# Nanobody mutations against a FeoA family protein

The target, a FeoA family protein from Vibrionaceae: MFGFFKKNKEKHSQQDQQKTLFGAALHTEHKIKQIRQEDQEMAYFLNTLGCFEGEPVTIVSVLSDTYVISVKDARYSIDSDLAKTVVLY

The starting nanobody binder, numbered sequentially along its chain: QVQLQESGGGLVQAGGSLRVSCAASGRDSSRATIAWFRQAPGKEREFLAAMNKGDRKAYGDSVRGRFTISRDYAKNSVDLQLDGLRPEDTAVYYCAAFSSTREGGVLVYNDYWGQGTQVTVSS

The predicted pose of the binder on its target:
Amino acid sequence: MFGFFKKNKEKHSQQDQQKTLFGAALHTEHKIKQIRQEDQEMAYFLNTLGCFEGEPVTIVSVLSDTYVISVKDARYSIDSDLAKTVVLY
Amino acid sequence: QVQLQESGGGLVQAGGSLRVSCAASGRDSSRATIAWFRQAPGKEREFLAAMNKGDRKAYGDSVRGRFTISRDYAKNSVDLQLDGLRPEDTAVYYCAAFSSTREGGVLVYNDYWGQGTQVTVSS
Repeated sequence: MFGFFKKNKEKHSQQDQQKTLFGAALHTEHKIKQIRQEDQEMAYFLNTLGCFEGEPVTIVSVLSDTYVISVKDARYSIDSDLAKTVVLY
Repeated sequence: QVQLQESGGGLVQAGGSLRVSCAASGRDSSRATIAWFRQAPGKEREFLAAMNKGDRKAYGDSVRGRFTISRDYAKNSVDLQLDGLRPEDTAVYYCAAFSSTREGGVLVYNDYWGQGTQVTVSS
């Protein structure tokens, strides 16, 4: 019983255990742990906007596929795929 | 190495639209994150929008819902559609490329900037 469901759940949970901005609580101050480096150029660009480890980030709103976030008192709209690259504590 | 050329600026009446284009070339251009900024006289440079190689997008809040970034594969450009233009949108619009290269096995990040294109919105 547990072998099949546990294996699939563990695989899925391990891939989803990395908390990201995607699906994170709104209006809550989160801390950036890292930016995923699969797209090194975009990760570098996000750093230039102030998205560094330890930096506070808040989700202001989510509408469809768009996340409005606040970092260093500036607001940005990013798509959900980009939100998945921002890993939180 | 990335070379950038902006085009599409001009004079437009308030409420109007313009499309500015950023043609990117050079050996590192296909991997670059392309971003649009603007700067009005006496003001700090303002981030508008960015698009990565996989077409993921970010927008500055001041232009959300009015400006749209897109890639034109036929022209090999990253475009910014400027809708609902207001006199306060008057600025030089800059394209930038955020790229990386390996130099001697070390990852090095580089920023490239175009010369800018003037957008002027009359009341």

All structures and effects on binding here are computed predictions, not measurements.

## Step 1: Ala35Asp

The binder's Ala35, in CDR1, rests against the target's Phe45. What does Ala35Asp do to binding?

It is predicted to impair binding severely, and no reliable complex emerges. Burying a charge against an aromatic ring is probably too costly.

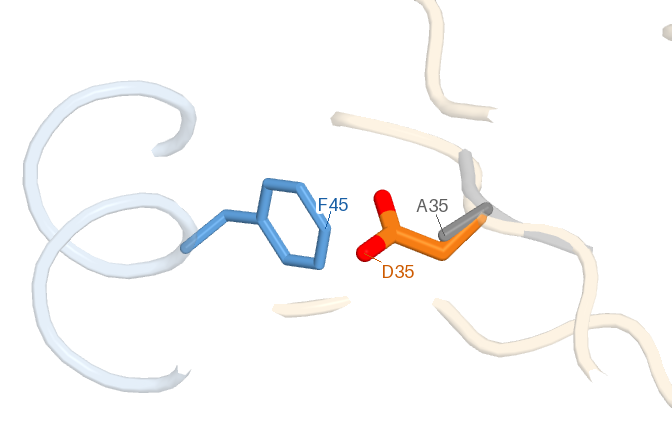
Ala35Asp laid onto the earlier pose near Phe45, with the old side chain gray, the new one orange and target residues blue. In every panel, a dashed line is a polar contact in that particular model; the discussion ignores those that don't recur across predictions.

## Step 2: Leu107Lys

Leu107, in the binder's CDR3, lies against the target's Gln40. Does Leu107Lys leave binding better or worse than in the running best?

Worse, by prediction. Lysine adds a hydrogen bond to Gln40, but binder contacts elsewhere disappear, including Arg31's salt bridge to target Glu41 and Lys57's backbone pairing with target Asp79. These losses may outweigh the gain.

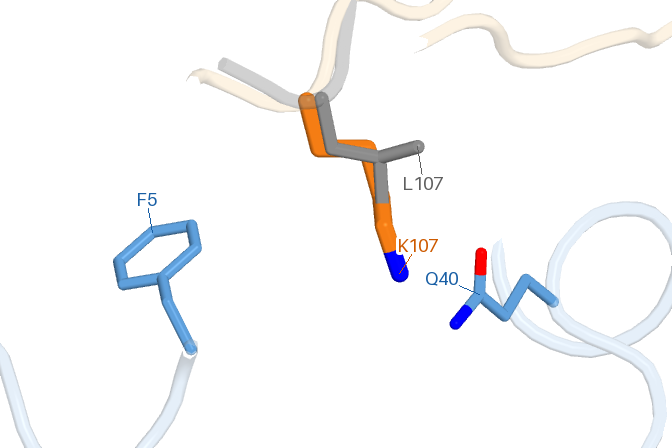
Leu107Lys near target Phe5 and Gln40, with the old binder laid onto the new pose.

## Step 3: Thr33Gly and Tyr59Ser

The binder's Thr33 (CDR1) touches target Glu41, Met42 and Phe45 and hydrogen-bonds to Met42's backbone. Its Tyr59 (CDR2) pairs backbones with target Ser77. Does combining Thr33Gly and Tyr59Ser damage the interface?

Yes, predicted binding suffers badly, with no dependable pose. Removing threonine's well-connected side chain is a plausible cause, though the mutations are not separated.

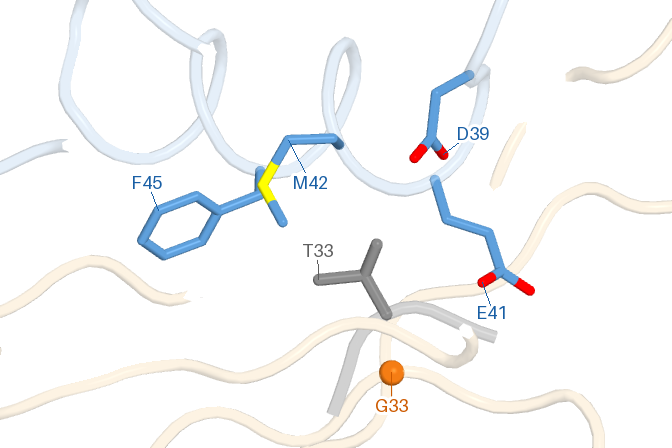
Thr33Gly beside target Asp39, Glu41, Met42 and Phe45.

## Step 4: Ala50Trp and Phe98Trp

The binder's Ala50 (CDR2) meets target Phe45, and its Phe98 (CDR3) meets Tyr44 and Phe45. How do Ala50Trp and Phe98Trp together alter recognition?

Modelled recognition worsens sharply, and the binder finds no convincing placement. Two tryptophans may overcrowd Phe45, although either alone could be responsible.

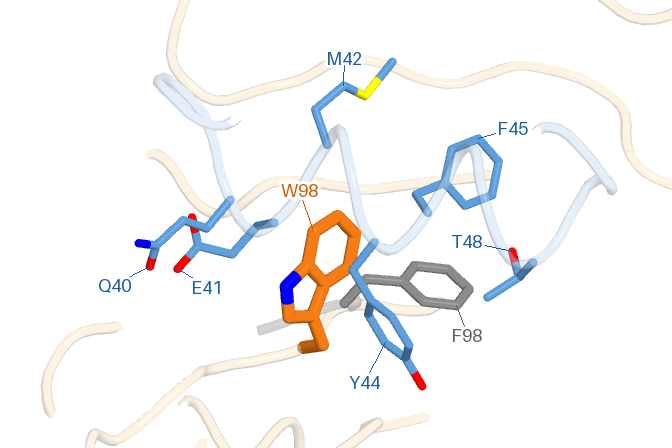
Phe98Trp laid onto the earlier pose, near target Tyr44, Phe45 and Thr48.

## Step 5: Phe98Arg

The binder's Phe98 sits against the target's Tyr44 and Phe45 rings. Would the Phe98Arg variant be a stronger or weaker candidate?

Much weaker, the prediction suggests, with no trustworthy complex. This aromatic patch probably suits another ring better than a flexible, charged side chain.

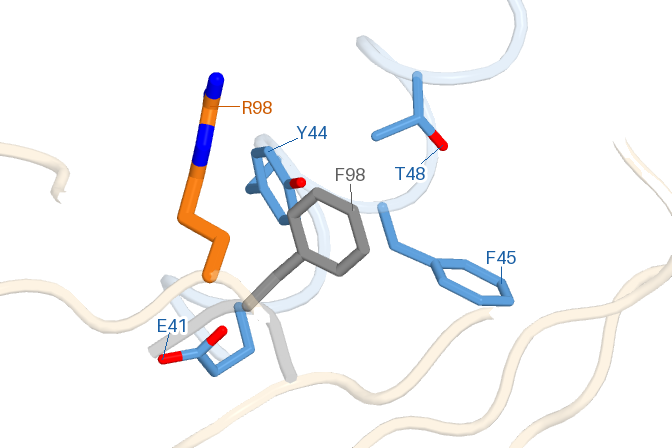
Phe98Arg with target Glu41, Tyr44, Phe45 and Thr48.

## Step 6: Ala58Val

Ala58, in the binder's CDR2, only grazes target Ser77, Ile78 and Leu82. Would Ala58Val disrupt binding?

No, it greatly enhances predicted binding and becomes the running best. Valine nestles against target Met42, Tyr76 and Ile78, apparently filling hydrophobic space that alanine leaves empty. The gain comes even though binder Lys57 loses its backbone pairing with target Asp79.

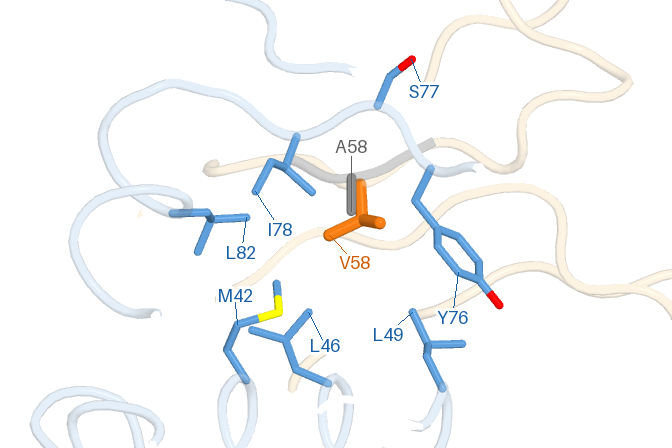
Ala58Val among target Met42, Tyr76, Ile78 and Leu82.

## Step 7: Ser100Gly and Tyr109Phe

In the binder's CDR3, Ser100 touches and hydrogen-bonds to target Glu41, while Tyr109 leans on target Tyr44. What do Ser100Gly and Tyr109Phe do to binding?

They are expected to impair it. Gly100 bonds to Glu41 through its backbone, and Phe109 touches Gln40, Glu41 and Tyr44, but binder Asp111 stops packing against Tyr44. Losing serine's hydroxyl or loosening the loop may be the cost, though this step cannot assign blame.

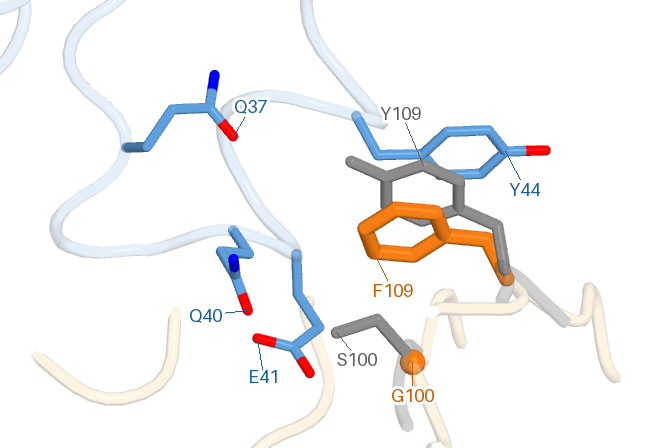
Ser100Gly and Tyr109Phe near target Gln40, Glu41 and Tyr44.

## Step 8: Gly54Arg and Phe98Tyr

The binder's Gly54 (CDR2) makes no consistent target contact, while its Phe98 touches target Tyr44 and Phe45. With Gly54Arg and Phe98Tyr, is binding better or worse than in the running best?

Better, as computed, and both mutations carry forward. Tyr98 keeps both aromatic contacts, Arg54 finds no regular partner, and binder Lys53 loses its salt bridge to target Glu41. The contacts neither explain the gain nor show which mutation supplies it.

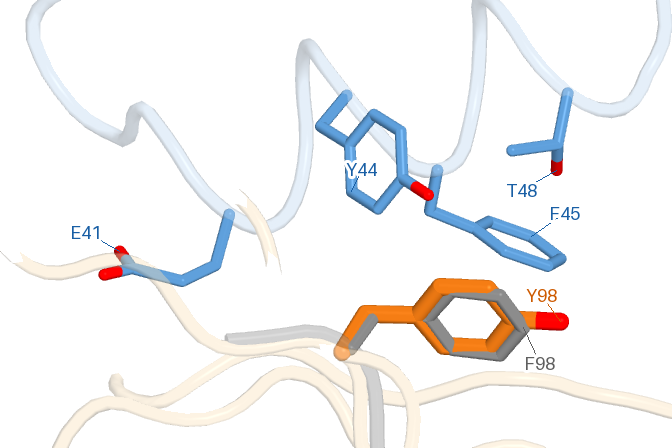
Phe98Tyr beside target Glu41, Tyr44, Phe45 and Thr48.

## Step 9: Tyr109Phe

The binder's Tyr109 still leans on target Tyr44. Does Tyr109Phe alone damage the interface?

No, predicted binding holds, and the running best stays. Phenylalanine touches Tyr44 and Gln40, so the hydroxyl seems dispensable. This points toward Ser100Gly as the liability in step 7, although the background has changed.

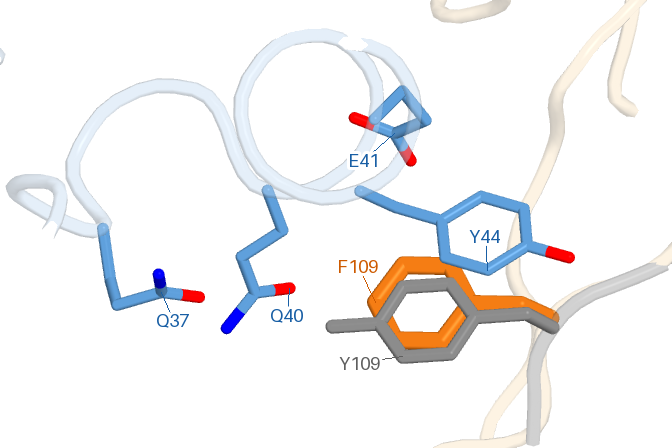
Tyr109Phe near target Gln37, Gln40, Glu41 and Tyr44.

## Step 10: Tyr59Pro

The binder's Tyr59 forms a backbone hydrogen bond with Ser77, on a target strand. How does Tyr59Pro alter recognition?

Predicted recognition worsens greatly. Proline keeps that bond and touches Ser77, and new polar contacts appear elsewhere. However, binder Arg56, Lys57 and Val58 lose contacts with target Leu82, Asp79 and Ile78, respectively. Proline's rigid ring probably distorts this stretch of CDR2.

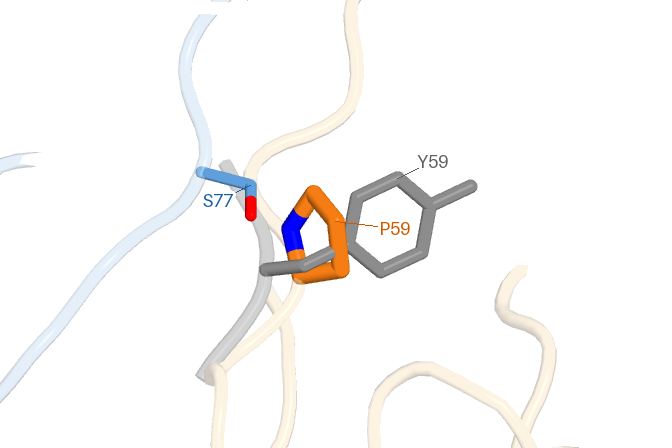
Tyr59Pro beside target Ser77.

## Step 11: Arg31Tyr

In the running best, Arg31 of CDR1 only brushes target Glu41. Would Arg31Tyr make a stronger or weaker candidate?

Weaker, according to the prediction. Tyrosine is just as loosely engaged with Glu41, and binder Lys53 regains its salt bridge to that residue. The contacts do not account for the decline.

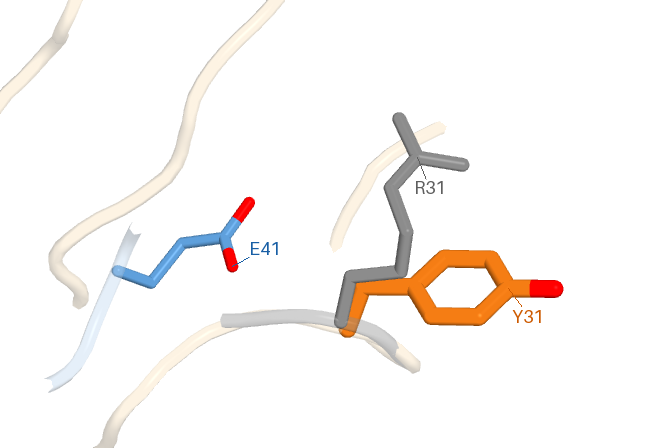
Arg31Tyr near target Glu41.

## Step 12: Tyr109Lys

The binder's Tyr109 lays its ring against target Tyr44. Would Tyr109Lys disrupt binding?

No, modelled binding looks undisturbed, and the running best is retained. Lysine still touches Tyr44, perhaps through its hydrocarbon stem, although binder Asp111 no longer packs there. A ring appears optional at position 109.

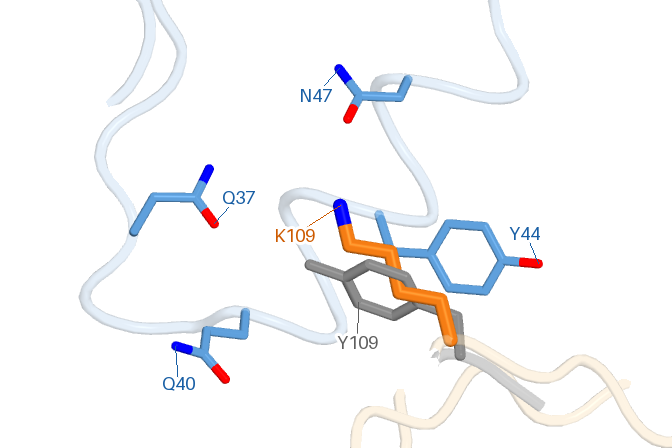
Tyr109Lys near target Gln37, Gln40, Tyr44 and Asn47.

## Step 13: Tyr59Gln

The binder's Tyr59 holds target Ser77 through its backbone. What does Tyr59Gln do to binding?

It leaves predicted binding about unchanged and is not adopted. Glutamine preserves the same hydrogen bond. Taken with the proline result, this suggests that backbone shape matters more here than the side chain.

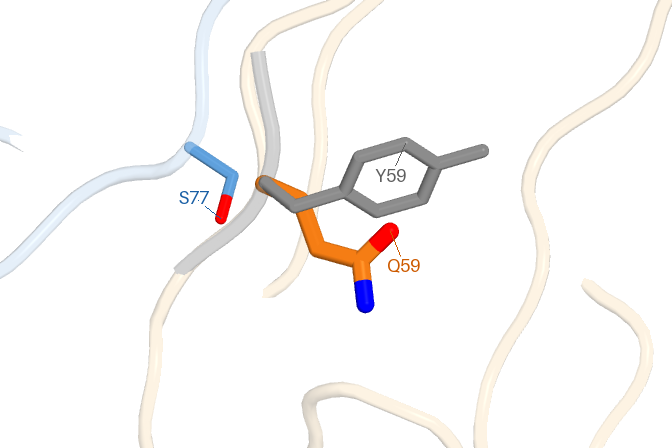
Tyr59Gln beside target Ser77.

## Step 14: Arg31His

The binder's Arg31 makes only glancing contact with target Glu41. Does Arg31His bind better or worse than the running best?

Neither; computed binding looks about equal, so arginine stays. Histidine settles against Glu41, and binder Lys53 recovers its salt bridge there. Arginine's charge seems unnecessary, but why histidine is tolerated and tyrosine is not remains unclear.

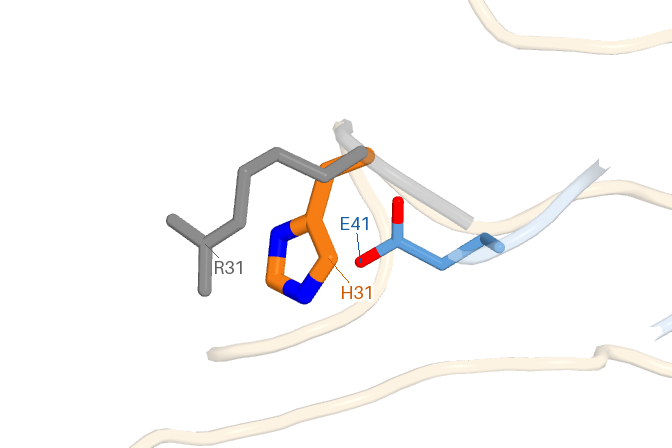
Arg31His near target Glu41.

## Step 15: Thr33His

The binder's Thr33 fits against target Glu41, Met42 and Phe45, with a hydrogen bond to Met42's backbone. Does Thr33His damage the interface?

Yes, binding is predicted to suffer heavily. Histidine touches all three residues but loses the hydrogen bond, and binder Arg56 and Lys57 lose contacts with target Asp79. The site probably needs threonine's compact shape and hydroxyl, which glycine also lacks.

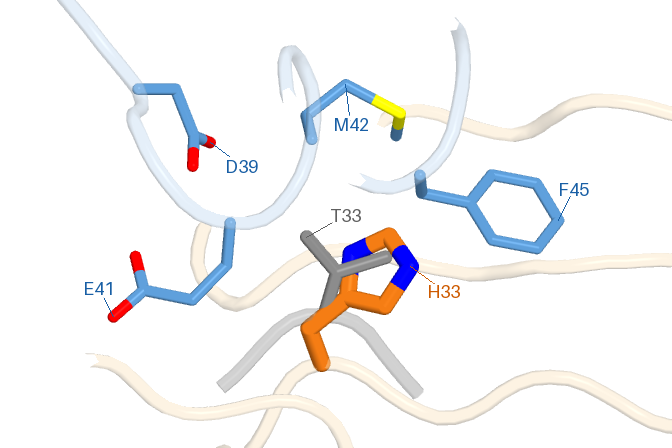
Thr33His among target Asp39, Glu41, Met42 and Phe45.

## Step 16: Asn52Ser

Asn52, in the binder's CDR2, hydrogen-bonds to target Asp39 and touches Met42. How does Asn52Ser alter recognition?

Predicted recognition improves, giving a new running best. Serine keeps both contacts. Binder Lys53 regains its salt bridge to target Glu41, and binder Arg54 now touches Asp39 and bonds to Glu38's backbone, although binder Arg56 loses its salt bridge to Asp81. The smaller side chain may let CDR2 settle closer to this acidic stretch.

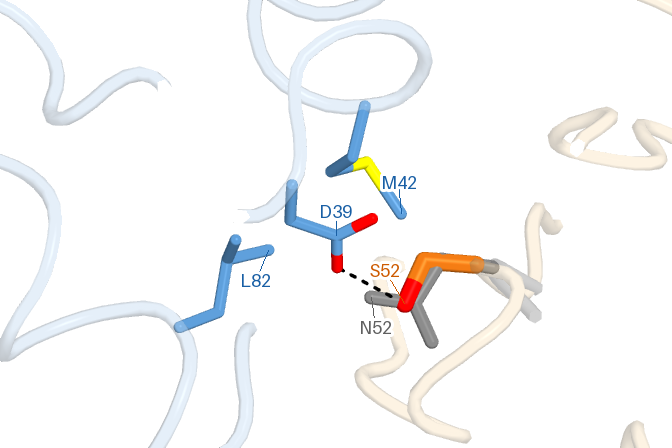
Asn52Ser beside target Asp39, Met42 and Leu82.

## Step 17: Ser52Arg

The binder's Ser52 now bonds to target Asp39 and lies against Met42. Would Ser52Arg make a stronger or weaker candidate?

Far weaker, by prediction. Arginine forms a salt bridge with Asp39 and still touches Met42, but the target contacts that Lys53 and Arg54 had just gained vanish. Its bulk probably displaces the loop, outweighing the favorable charge.

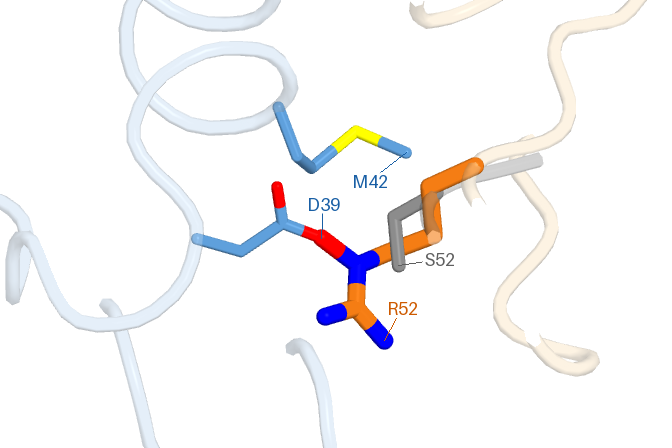
Ser52Arg beside target Asp39 and Met42.

## Step 18: Lys53Gly and Arg56Met

In the binder's CDR2, Lys53 forms a salt bridge with target Glu41. Arg56 forms salt bridges with target Glu38 and Asp39, bonds to Asp81's backbone, and touches Asp81, Leu82 and Thr85. Would Lys53Gly with Arg56Met disrupt binding?

No, predicted binding looks about the same, and neither mutation is kept. Gly53 only skims Asp39, while Met56 lies against Asp39, Met42, Asp81, Leu82 and Thr85. Broader packing may offset the lost salt bridges, or those bridges may contribute little.

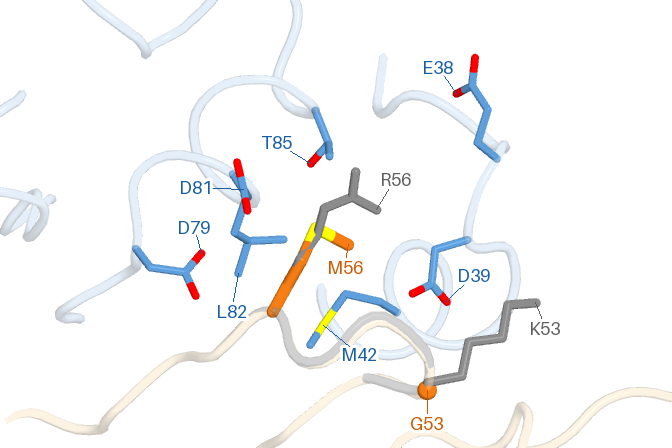
Lys53Gly and Arg56Met near target Glu38, Asp39, Met42, Asp81, Leu82 and Thr85.

## The best design and what the target favors

The best design comes from step 16 and carries Asn52Ser, Gly54Arg, Ala58Val and Phe98Tyr. It is predicted to bind far better than the start, with a confidently modelled interface.

Its sequence: QVQLQESGGGLVQAGGSLRVSCAASGRDSSRATIAWFRQAPGKEREFLAAMSKRDRKVYGDSVRGRFTISRDYAKNSVDLQLDGLRPEDTAVYYCAAYSSTREGGVLVYNDYWGQGTQVTVSS

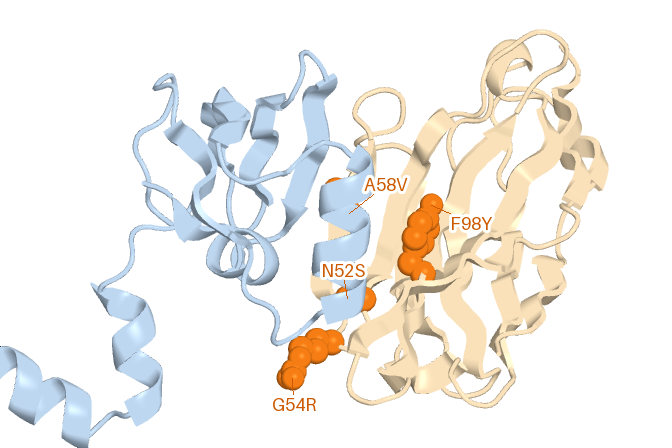
The final complex, with the target pale blue, the binder pale orange and side chains that differ from the start as orange spheres.

The predictions favor a snug, uncharged fit around the target's helical Met42, Tyr44 and Phe45. On the binder, that means threonine at 33, alanine at 35 and tyrosine or phenylalanine at 98, with Phe47 and Ala50 also against Phe45. Valine at 58, filling the space beside target Met42, Tyr76 and Ile78, gives the clearest single gain.

Along the target's Arg75 to Asp79 strand, the predictions favor undistorted backbone pairing by binder residues 57, 59 and 61. Near target Asp39 and Glu41, they favor serine at binder position 52 and probably at 100, with leucine preferred to lysine at 107 beside Gln40. Position 109 accepts varied side chains, and 59 accepts glutamine.

The changes to avoid, by these predictions, are charges against Phe45, bulk at 33 or 52, paired tryptophans at 50 and 98, proline at 59 and tyrosine at 31. An added salt bridge or hydrogen bond seems not to pay when it costs neighboring contacts.